The starting design is a nanobody set against a DUF2087 domain-containing protein from an unclassified Micromonospora. Every structure and binding outcome here is computed, with nothing measured.

Target: MTRYLAADPIVNYHGTLTAWHGMFRVTNNYGTRLALRDPWGNRITCRAGSATVVDMPRLTESRAEVLLLLWNRTVGRVPDTRTRNWLLDQKLIEAVEDRDGFYRLTRLGVMAMDSVYRWHR

Starting nanobody: QVQLQESGGGVVGPGGSLRLACAFSGRTFNRYTMAWFRQTPGEERDFVAAISWSDGTPSYGDFVEGRFTITRDNAKNTVNLQMNFLKPEDTADYYCAAVIRIGSYMRKQYWGQGTQVTVSS

Predicted complex (target, then binder):
Amino acid sequence: MTRYLAADPIVNYHGTLTAWHGMFRVTNNYGTRLALRDPWGNRITCRAGSATVVDMPRLTESRAEVLLLLWNRTVGRVPDTRTRNWLLDQKLIEAVEDRDGFYRLTRLGVMAMDSVYRWHR
Amino acid sequence: QVQLQESGGGVVGPGGSLRLACAFSGRTFNRYTMAWFRQTPGEERDFVAAISWSDGTPSYGDFVEGRFTITRDNAKNTVNLQMNFLKPEDTADYYCAAVIRIGSYMRKQYWGQGTQVTVSS
């Protein structure tokens, strides 16, 4: 039986405030208005229509722990082959050029990590 | 490195005006989109206004309804928010924010300490 972690929605903000374009975790949904944060401390409130839900892969505990490790270390090894291949296939991690056997999070990987850990700062 | 200092808050009657200022300390002010947010107790910081680094285009939250004007002065490293026709609902802590995009995937957003605006009936 596969256990998936609970995750907050991730959206792509595409409204008129171009400096904030990109992915955020939804911290509050007021219906017509959303409050959004990312793990780097960026925040915005916006009309719900200015954001589109991102289809995020669901994470087991082991998958999430690898993402958190890479968030904390910037780059690292992923020894478990099954987990590594799944994360690569889902495009949540990528190989580090010039460092054989080392990986880092993609932007999507950072947001997947944040969706379950809710990194507020 | 980047520091933001708000000023100009205070107490005013309904229909009154206030002018908030934000002084930016740091390098490359002209690369930052500058913004104002406001917050009441128990709520997230709500977007008020922004002014683009690239062309100076302003944007406003819907509740502003034409009553506020954001301006910037790149020579003085300042941003102002002229607030007219103030309502009791505008009572909040007002925060200056600066956001810069770093590379293709990153934003960094800095906050001031806030200035209180109270519109008393």

Numbering is sequential along each chain, not an antibody scheme. The nanobody surrounds target W20 with T33, A35, F37, A50, V99, R107 and Q109. Its framework lies along a target strand, and its E44, D46 and D62 form salt bridges with target R37, R33 and R47. Both chains have an R107.

Each mutant is compared with the reference, the best design so far. Edited residues always belong to the binder.

Q: In CDR1, A35 rests on target W20, while S59 in CDR2 grazes target L17. What does A35E/S59A do?

A: Predicted binding is sharply reduced, and no reliable pose emerges. Glutamate may crowd the tryptophan and bury a charge.

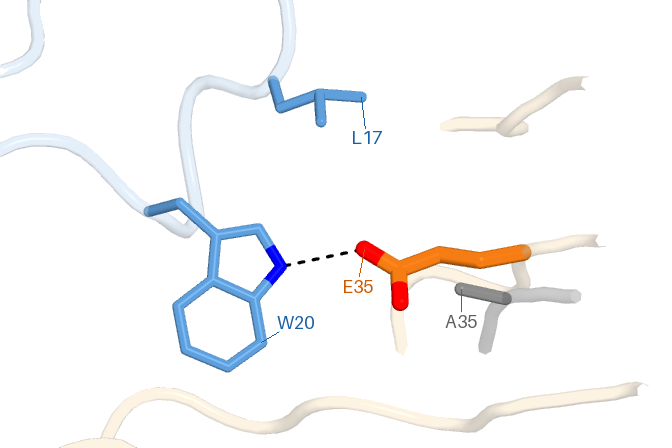
A35E near target L17 and W20, with the old side chain gray, the new one orange and target residues blue. These views use one predicted model apiece and draw its polar contacts as dashes; the text goes by what most predictions agree on, which may be fewer bonds.

Q: T57 has no lasting contact, and Y105 makes a backbone hydrogen bond with target R107. Binder R107 touches target W20, F24 and N42, bonds to the H21 and M23 backbone, and pairs with D38, but lies near target R107. How does T57S/Y105W/R107I fare?

A: The predicted effect is positive, and this becomes the reference. W105 lies against target W40 and R107, while S57 stays uninvolved. I107 gives up the salt bridge but keeps the packing and a backbone bond to target N42. Added nonpolar contact and relief of charge repulsion may both contribute.

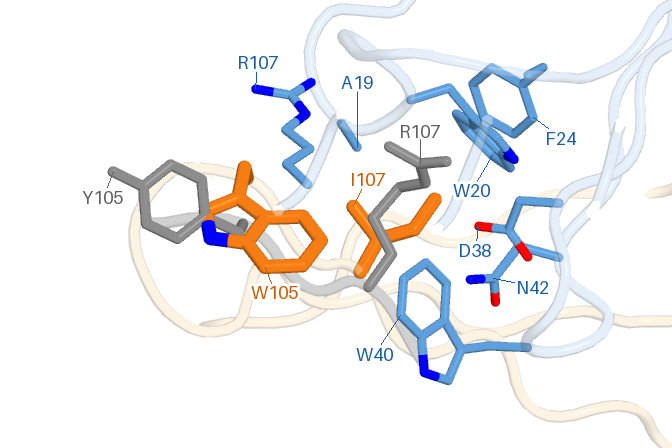
R107I and Y105W with target W20, F24, D38, W40, N42 and R107.

Q: In CDR3, V99 and I107 touch target W20, and R101 hydrogen-bonds to the backbone of target A19 and H21. What follows from V99F/R101K/I107V?

A: The mutant is far inferior by the score and has no dependable pose. Phenylalanine may overfill its space while valine underfills another.

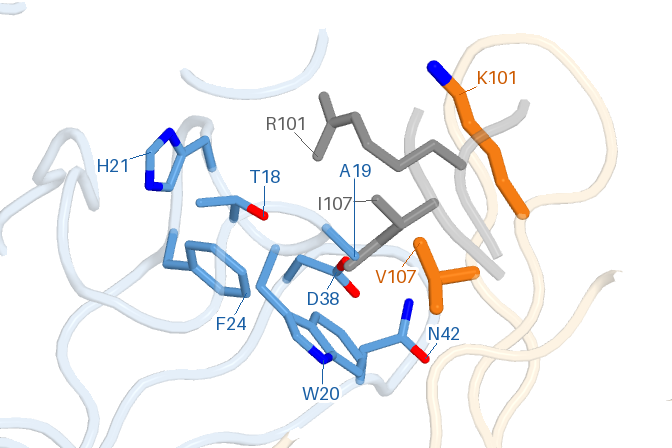
I107V and R101K around target A19, W20, H21 and F24.

Q: T33 meets target A19 and W20, W105 meets target W40 and R107, and Q109 bonds to target W20, N42 and R43. What about T33I/W105Y/Q109N?

A: Predicted binding falls steeply, leaving the pose uncertain. Tyrosine at 105 was compatible with the starting pose, so suspicion falls more on the bulkier I33 or the shorter reach of N109.

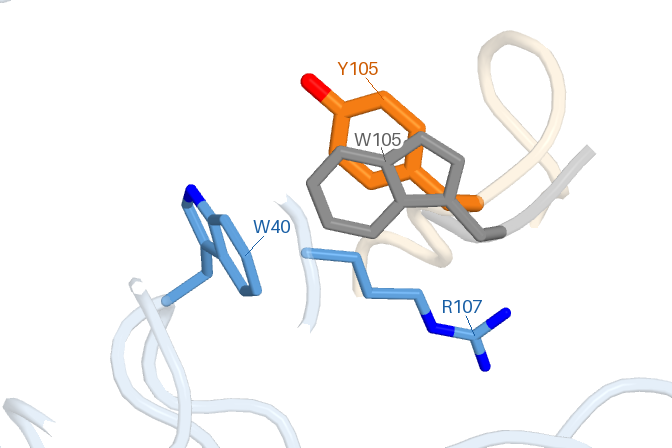
W105Y, overlaid on the reference pose, beside target W40 and R107.

Q: R101 bonds to the target backbone, and M106 leans on target W40. How does R101S/M106A compare?

A: It is predicted to weaken binding greatly, with no settled pose. Both shortened side chains probably fall short of their partners.

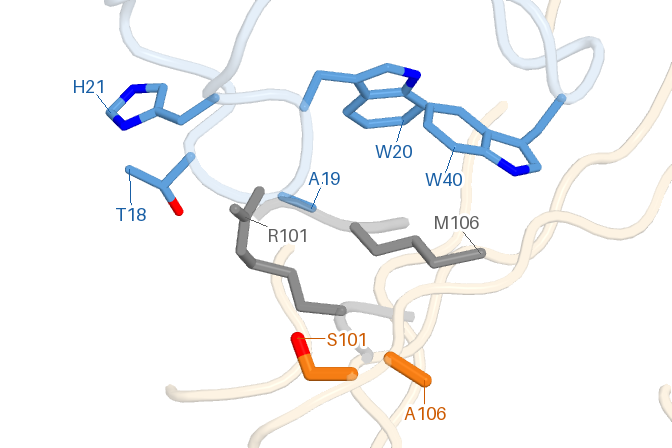
R101S and M106A, overlaid on the reference pose, with target A19, H21 and W40.

Q: S59 brushes target L17, and I107 sits against target W20, F24 and N42. What happens with S59N/I107W?

A: The predicted effect is strongly negative, and the placement is unreliable. Tryptophan may be too wide for the space isoleucine fills.

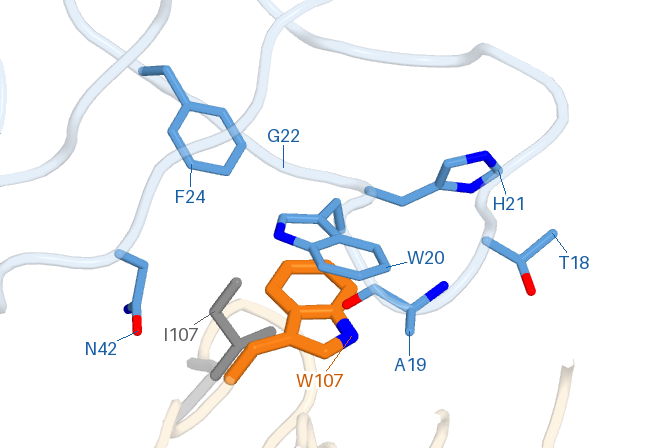
I107W, overlaid on the reference pose, near target W20, F24 and N42.

Q: R101 and I107 contact the stretch around target W20. What does R101N/I107F bring?

A: Predicted binding is much reduced, without a credible pose. Asparagine lacks arginine's reach, and a rigid ring at 107 may fit poorly.

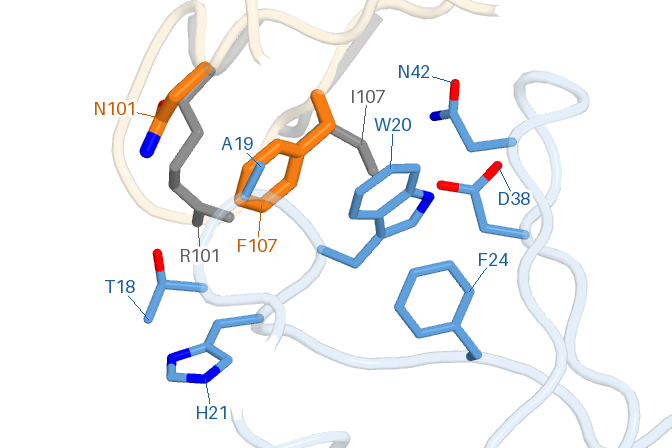
I107F and R101N, overlaid on the reference pose, with target A19, W20, H21 and F24.

Q: A50 skims target L17 and W20, S59 skims L17, and I107 bonds to target N42 through the backbone. How does A50G/S59Q/I107P do?

A: It is far inferior by the score, and its pose is unresolved. Proline has no backbone NH and restricts the loop, which could disrupt the pairing with target N42.

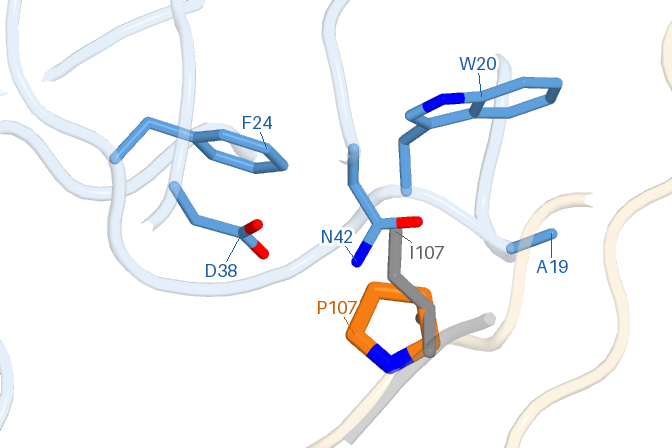
I107P near target W20, F24 and N42.

Q: S59 is at the edge of target L17, while V99 and I107 flank target W20. What comes of S59G/V99T/I107D?

A: The mutant is predicted to weaken binding severely and finds no convincing pose. Two nonpolar neighbours of the tryptophan turn polar or charged, probably making them costly to bury.

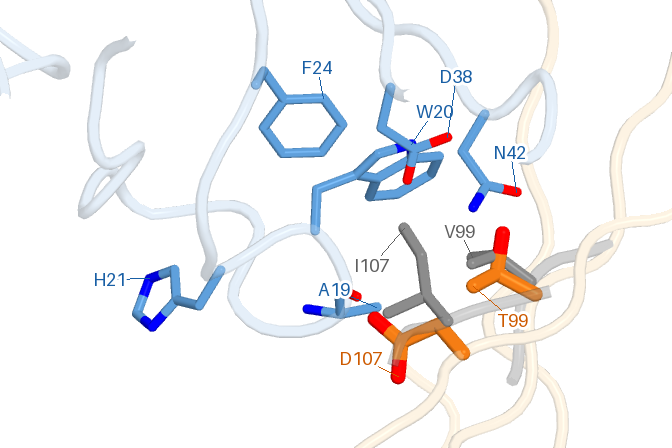
I107D and V99T, overlaid on the reference pose, around target W20, F24 and D38.

Q: I107 touches target W20, F24 and N42, and K108 only just reaches N42. What is the effect of I107S/K108H?

A: Predicted binding drops heavily, with no trustworthy pose. Serine likely leaves a gap against the aromatic rings, though H108 may share the blame.

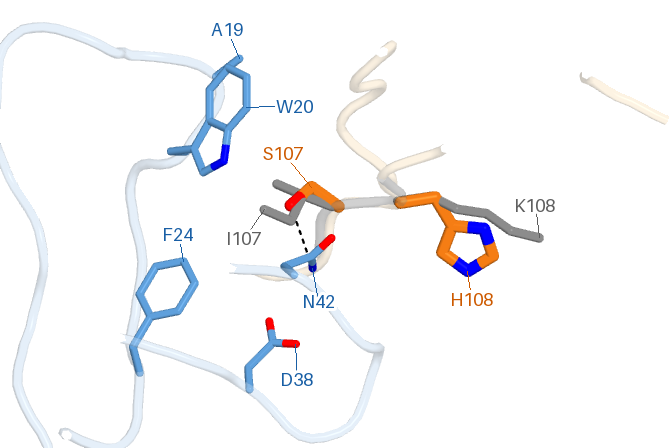
I107S and K108H beside target W20, F24 and N42.

Q: R101 bonds to target A19 and H21, and W105 covers target W40 and R107. Where does R101Y/W105T land?

A: It lands far below the reference in predicted binding, with its pose in doubt. Tyrosine cannot copy arginine's several hydrogen-bond donors, and threonine offers little packing surface.

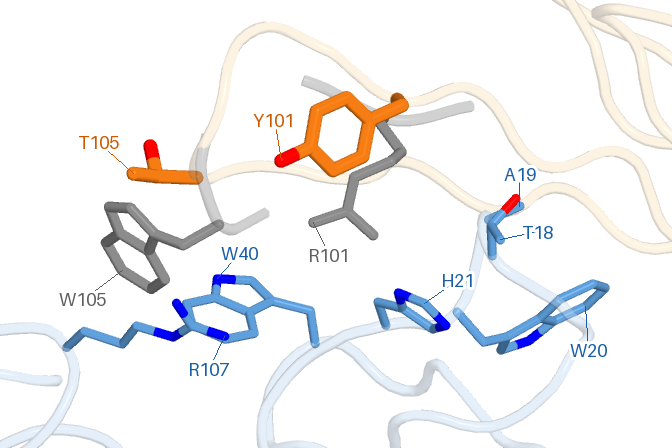
R101Y and W105T, overlaid on the reference pose, with target A19, H21, W40 and R107.

Q: In CDR2, S52 has no regular partner, and S59 hardly reaches target L17. What does S52Q/S59D change?

A: Predicted binding is improved, and both edits join the reference. Q52 hydrogen-bonds to target T18 and the T16 backbone, D59 bonds to T16, and both rest on L17. Binder A35 loses its packing on target W20. The longer polar side chains seem to engage a patch the serines left largely unused.

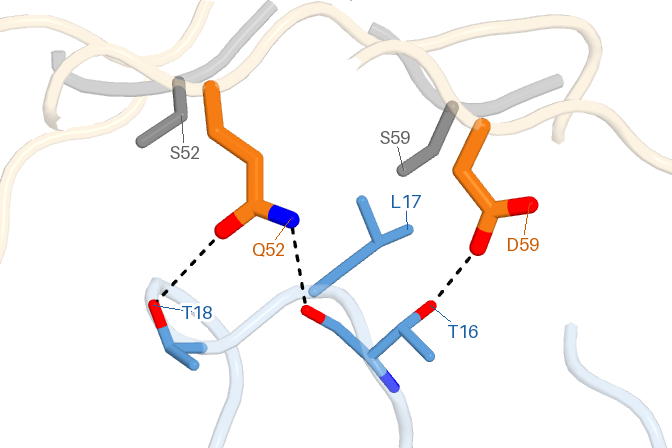
S52Q and S59D with target T16, L17 and T18.

Q: W53 makes no consistent contact, and R101 bonds to the backbone of target A19 and H21. How does W53G/R101K compare with the updated reference?

A: The predicted effect is strongly negative. K101 keeps the H21 bond but merely touches A19. Binder I107 gains contact with target F24, while Q52 loses its T16 bond. Lysine may bridge backbone sites less well, and glycine may loosen CDR2.

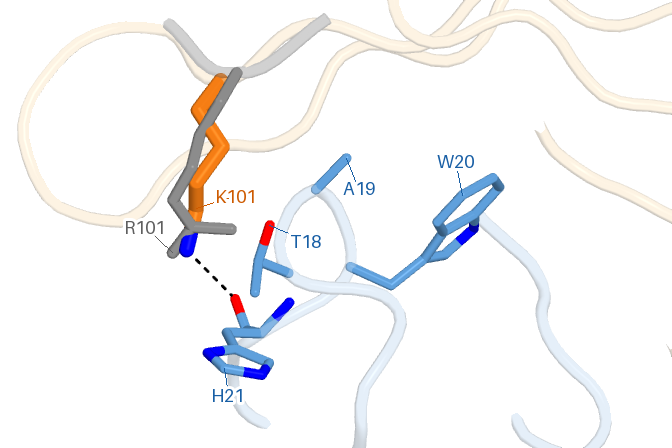
R101K near target A19, W20 and H21.

Q: P58 has no stable contact, R101 bonds to target A19 and H21, and I107 meets target W20 and N42. What about P58T/R101K/I107L?

A: The mutant is far inferior by the score. L107 preserves isoleucine's contacts, but K101 bonds only to H21, and binder Q52 again lets go of the target T16 backbone. Removing proline may make CDR2 less rigid.

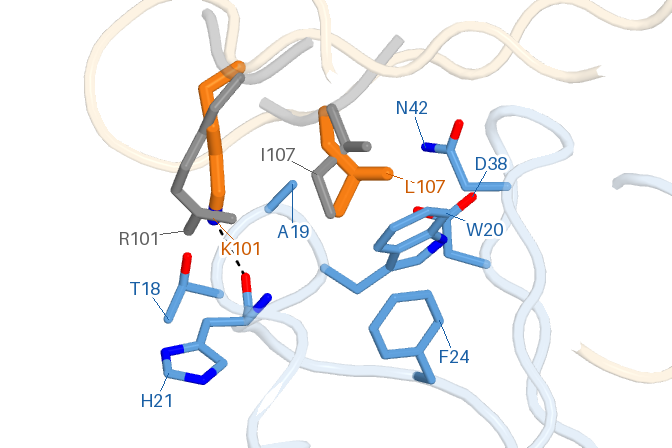
I107L and R101K with target A19, W20, H21 and N42.

Q: N30 in CDR1 has no lasting target partner, whereas R101 bonds to target A19 and H21. What does N30S/R101K give?

A: Predicted binding is reduced. S30 stays uninvolved and I107 gains contact with target F24. K101 touches A19 without bonding to it, a plausible cause of the decline.

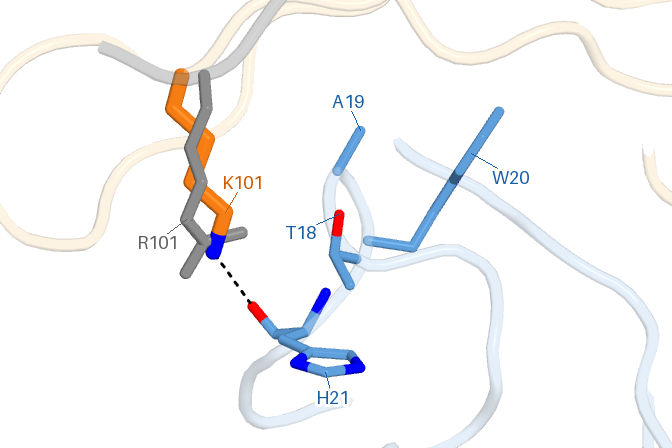
R101K beside target A19 and H21.

Q: W53 lacks a regular contact, R101 holds the target backbone, and I107 lies on target W20 and N42. How does W53G/R101K/I107L turn out?

A: It is predicted to weaken binding. L107 adds target F24, but K101 misses the A19 bond, binder T33 leaves A19, and Q109 loses its bond to target W20. The decline is milder than with W53G/R101K, so leucine appears tolerable here.

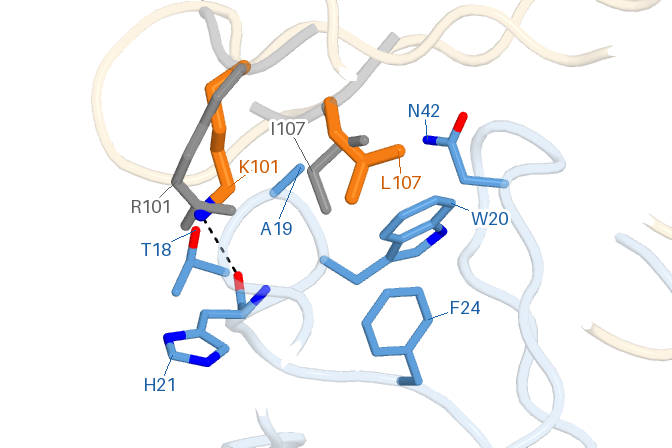
I107L and R101K around target A19, W20, H21 and F24.

Q: A35 now only grazes target W20, R101 bonds to target A19 and H21, and W105 rests on target R107. What results from A35Q/R101N/W105D?

A: Predicted binding is greatly reduced, and no firm pose appears. Aspartate might attract the target arginine, but lost aromatic surface, shorter reach at 101 or crowding at 35 could outweigh that.

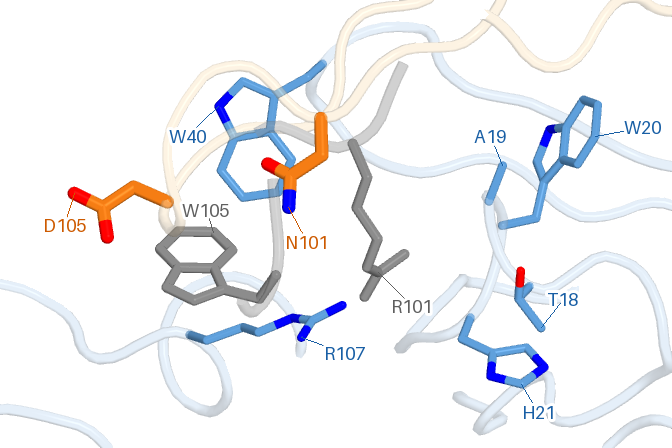
R101N and W105D, overlaid on the reference pose, with target A19, H21, W40 and R107.

Q: P58 has no steady partner, and R101 bonds to target A19 and H21. What does P58T/R101K do?

A: The predicted effect is strongly negative, with no reliable pose. The contacts do not explain why these edits keep a pose when I107L accompanies them.

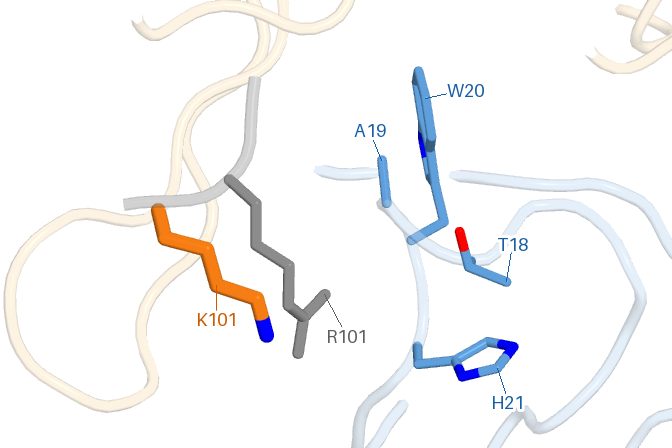
R101K with target T18, A19, W20 and H21.

The best design carries S52Q/T57S/S59D/Y105W/R107I. It is far superior to the start by the score, and its predicted interface is moderately confident.

Final nanobody: QVQLQESGGGVVGPGGSLRLACAFSGRTFNRYTMAWFRQTPGEERDFVAAIQWSDGSPDYGDFVEGRFTITRDNAKNTVNLQMNFLKPEDTADYYCAAVIRIGSWMIKQYWGQGTQVTVSS

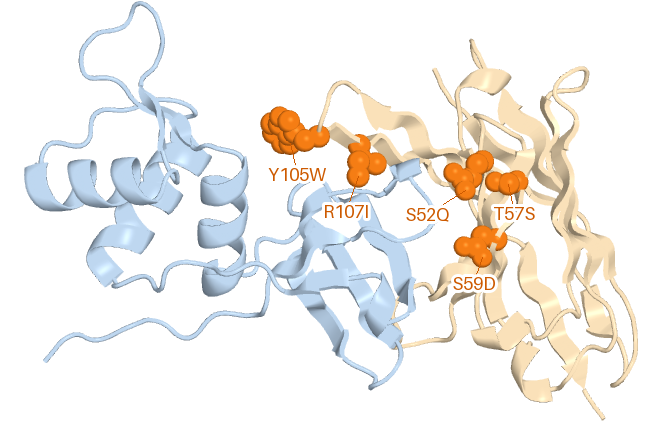
The final complex, with the target pale blue, the binder pale orange and changed side chains as orange spheres.

The predictions favor close packing around target W20 by binder T33, F37, V99 and a medium-sized aliphatic residue at 107, with Q109 supplying hydrogen bonds. They favor arginine at 101 for the target A19 and H21 backbone, tryptophan at 105 against target R107, and glutamine at 52 with aspartate at 59 for target T16 to T18. The acidic framework residues E44, D46 and D62, along with F47, hold the target's strands, though no mutant tests them.

The predictions disfavor mutants with larger polar residues at 35, with aromatic, small, acidic or proline replacements for I107, or with any tested replacement for R101, even lysine. Changes to W53 and P58 also merit caution despite their lack of contacts. Since every mutant combines edits, these single-position preferences remain inferences.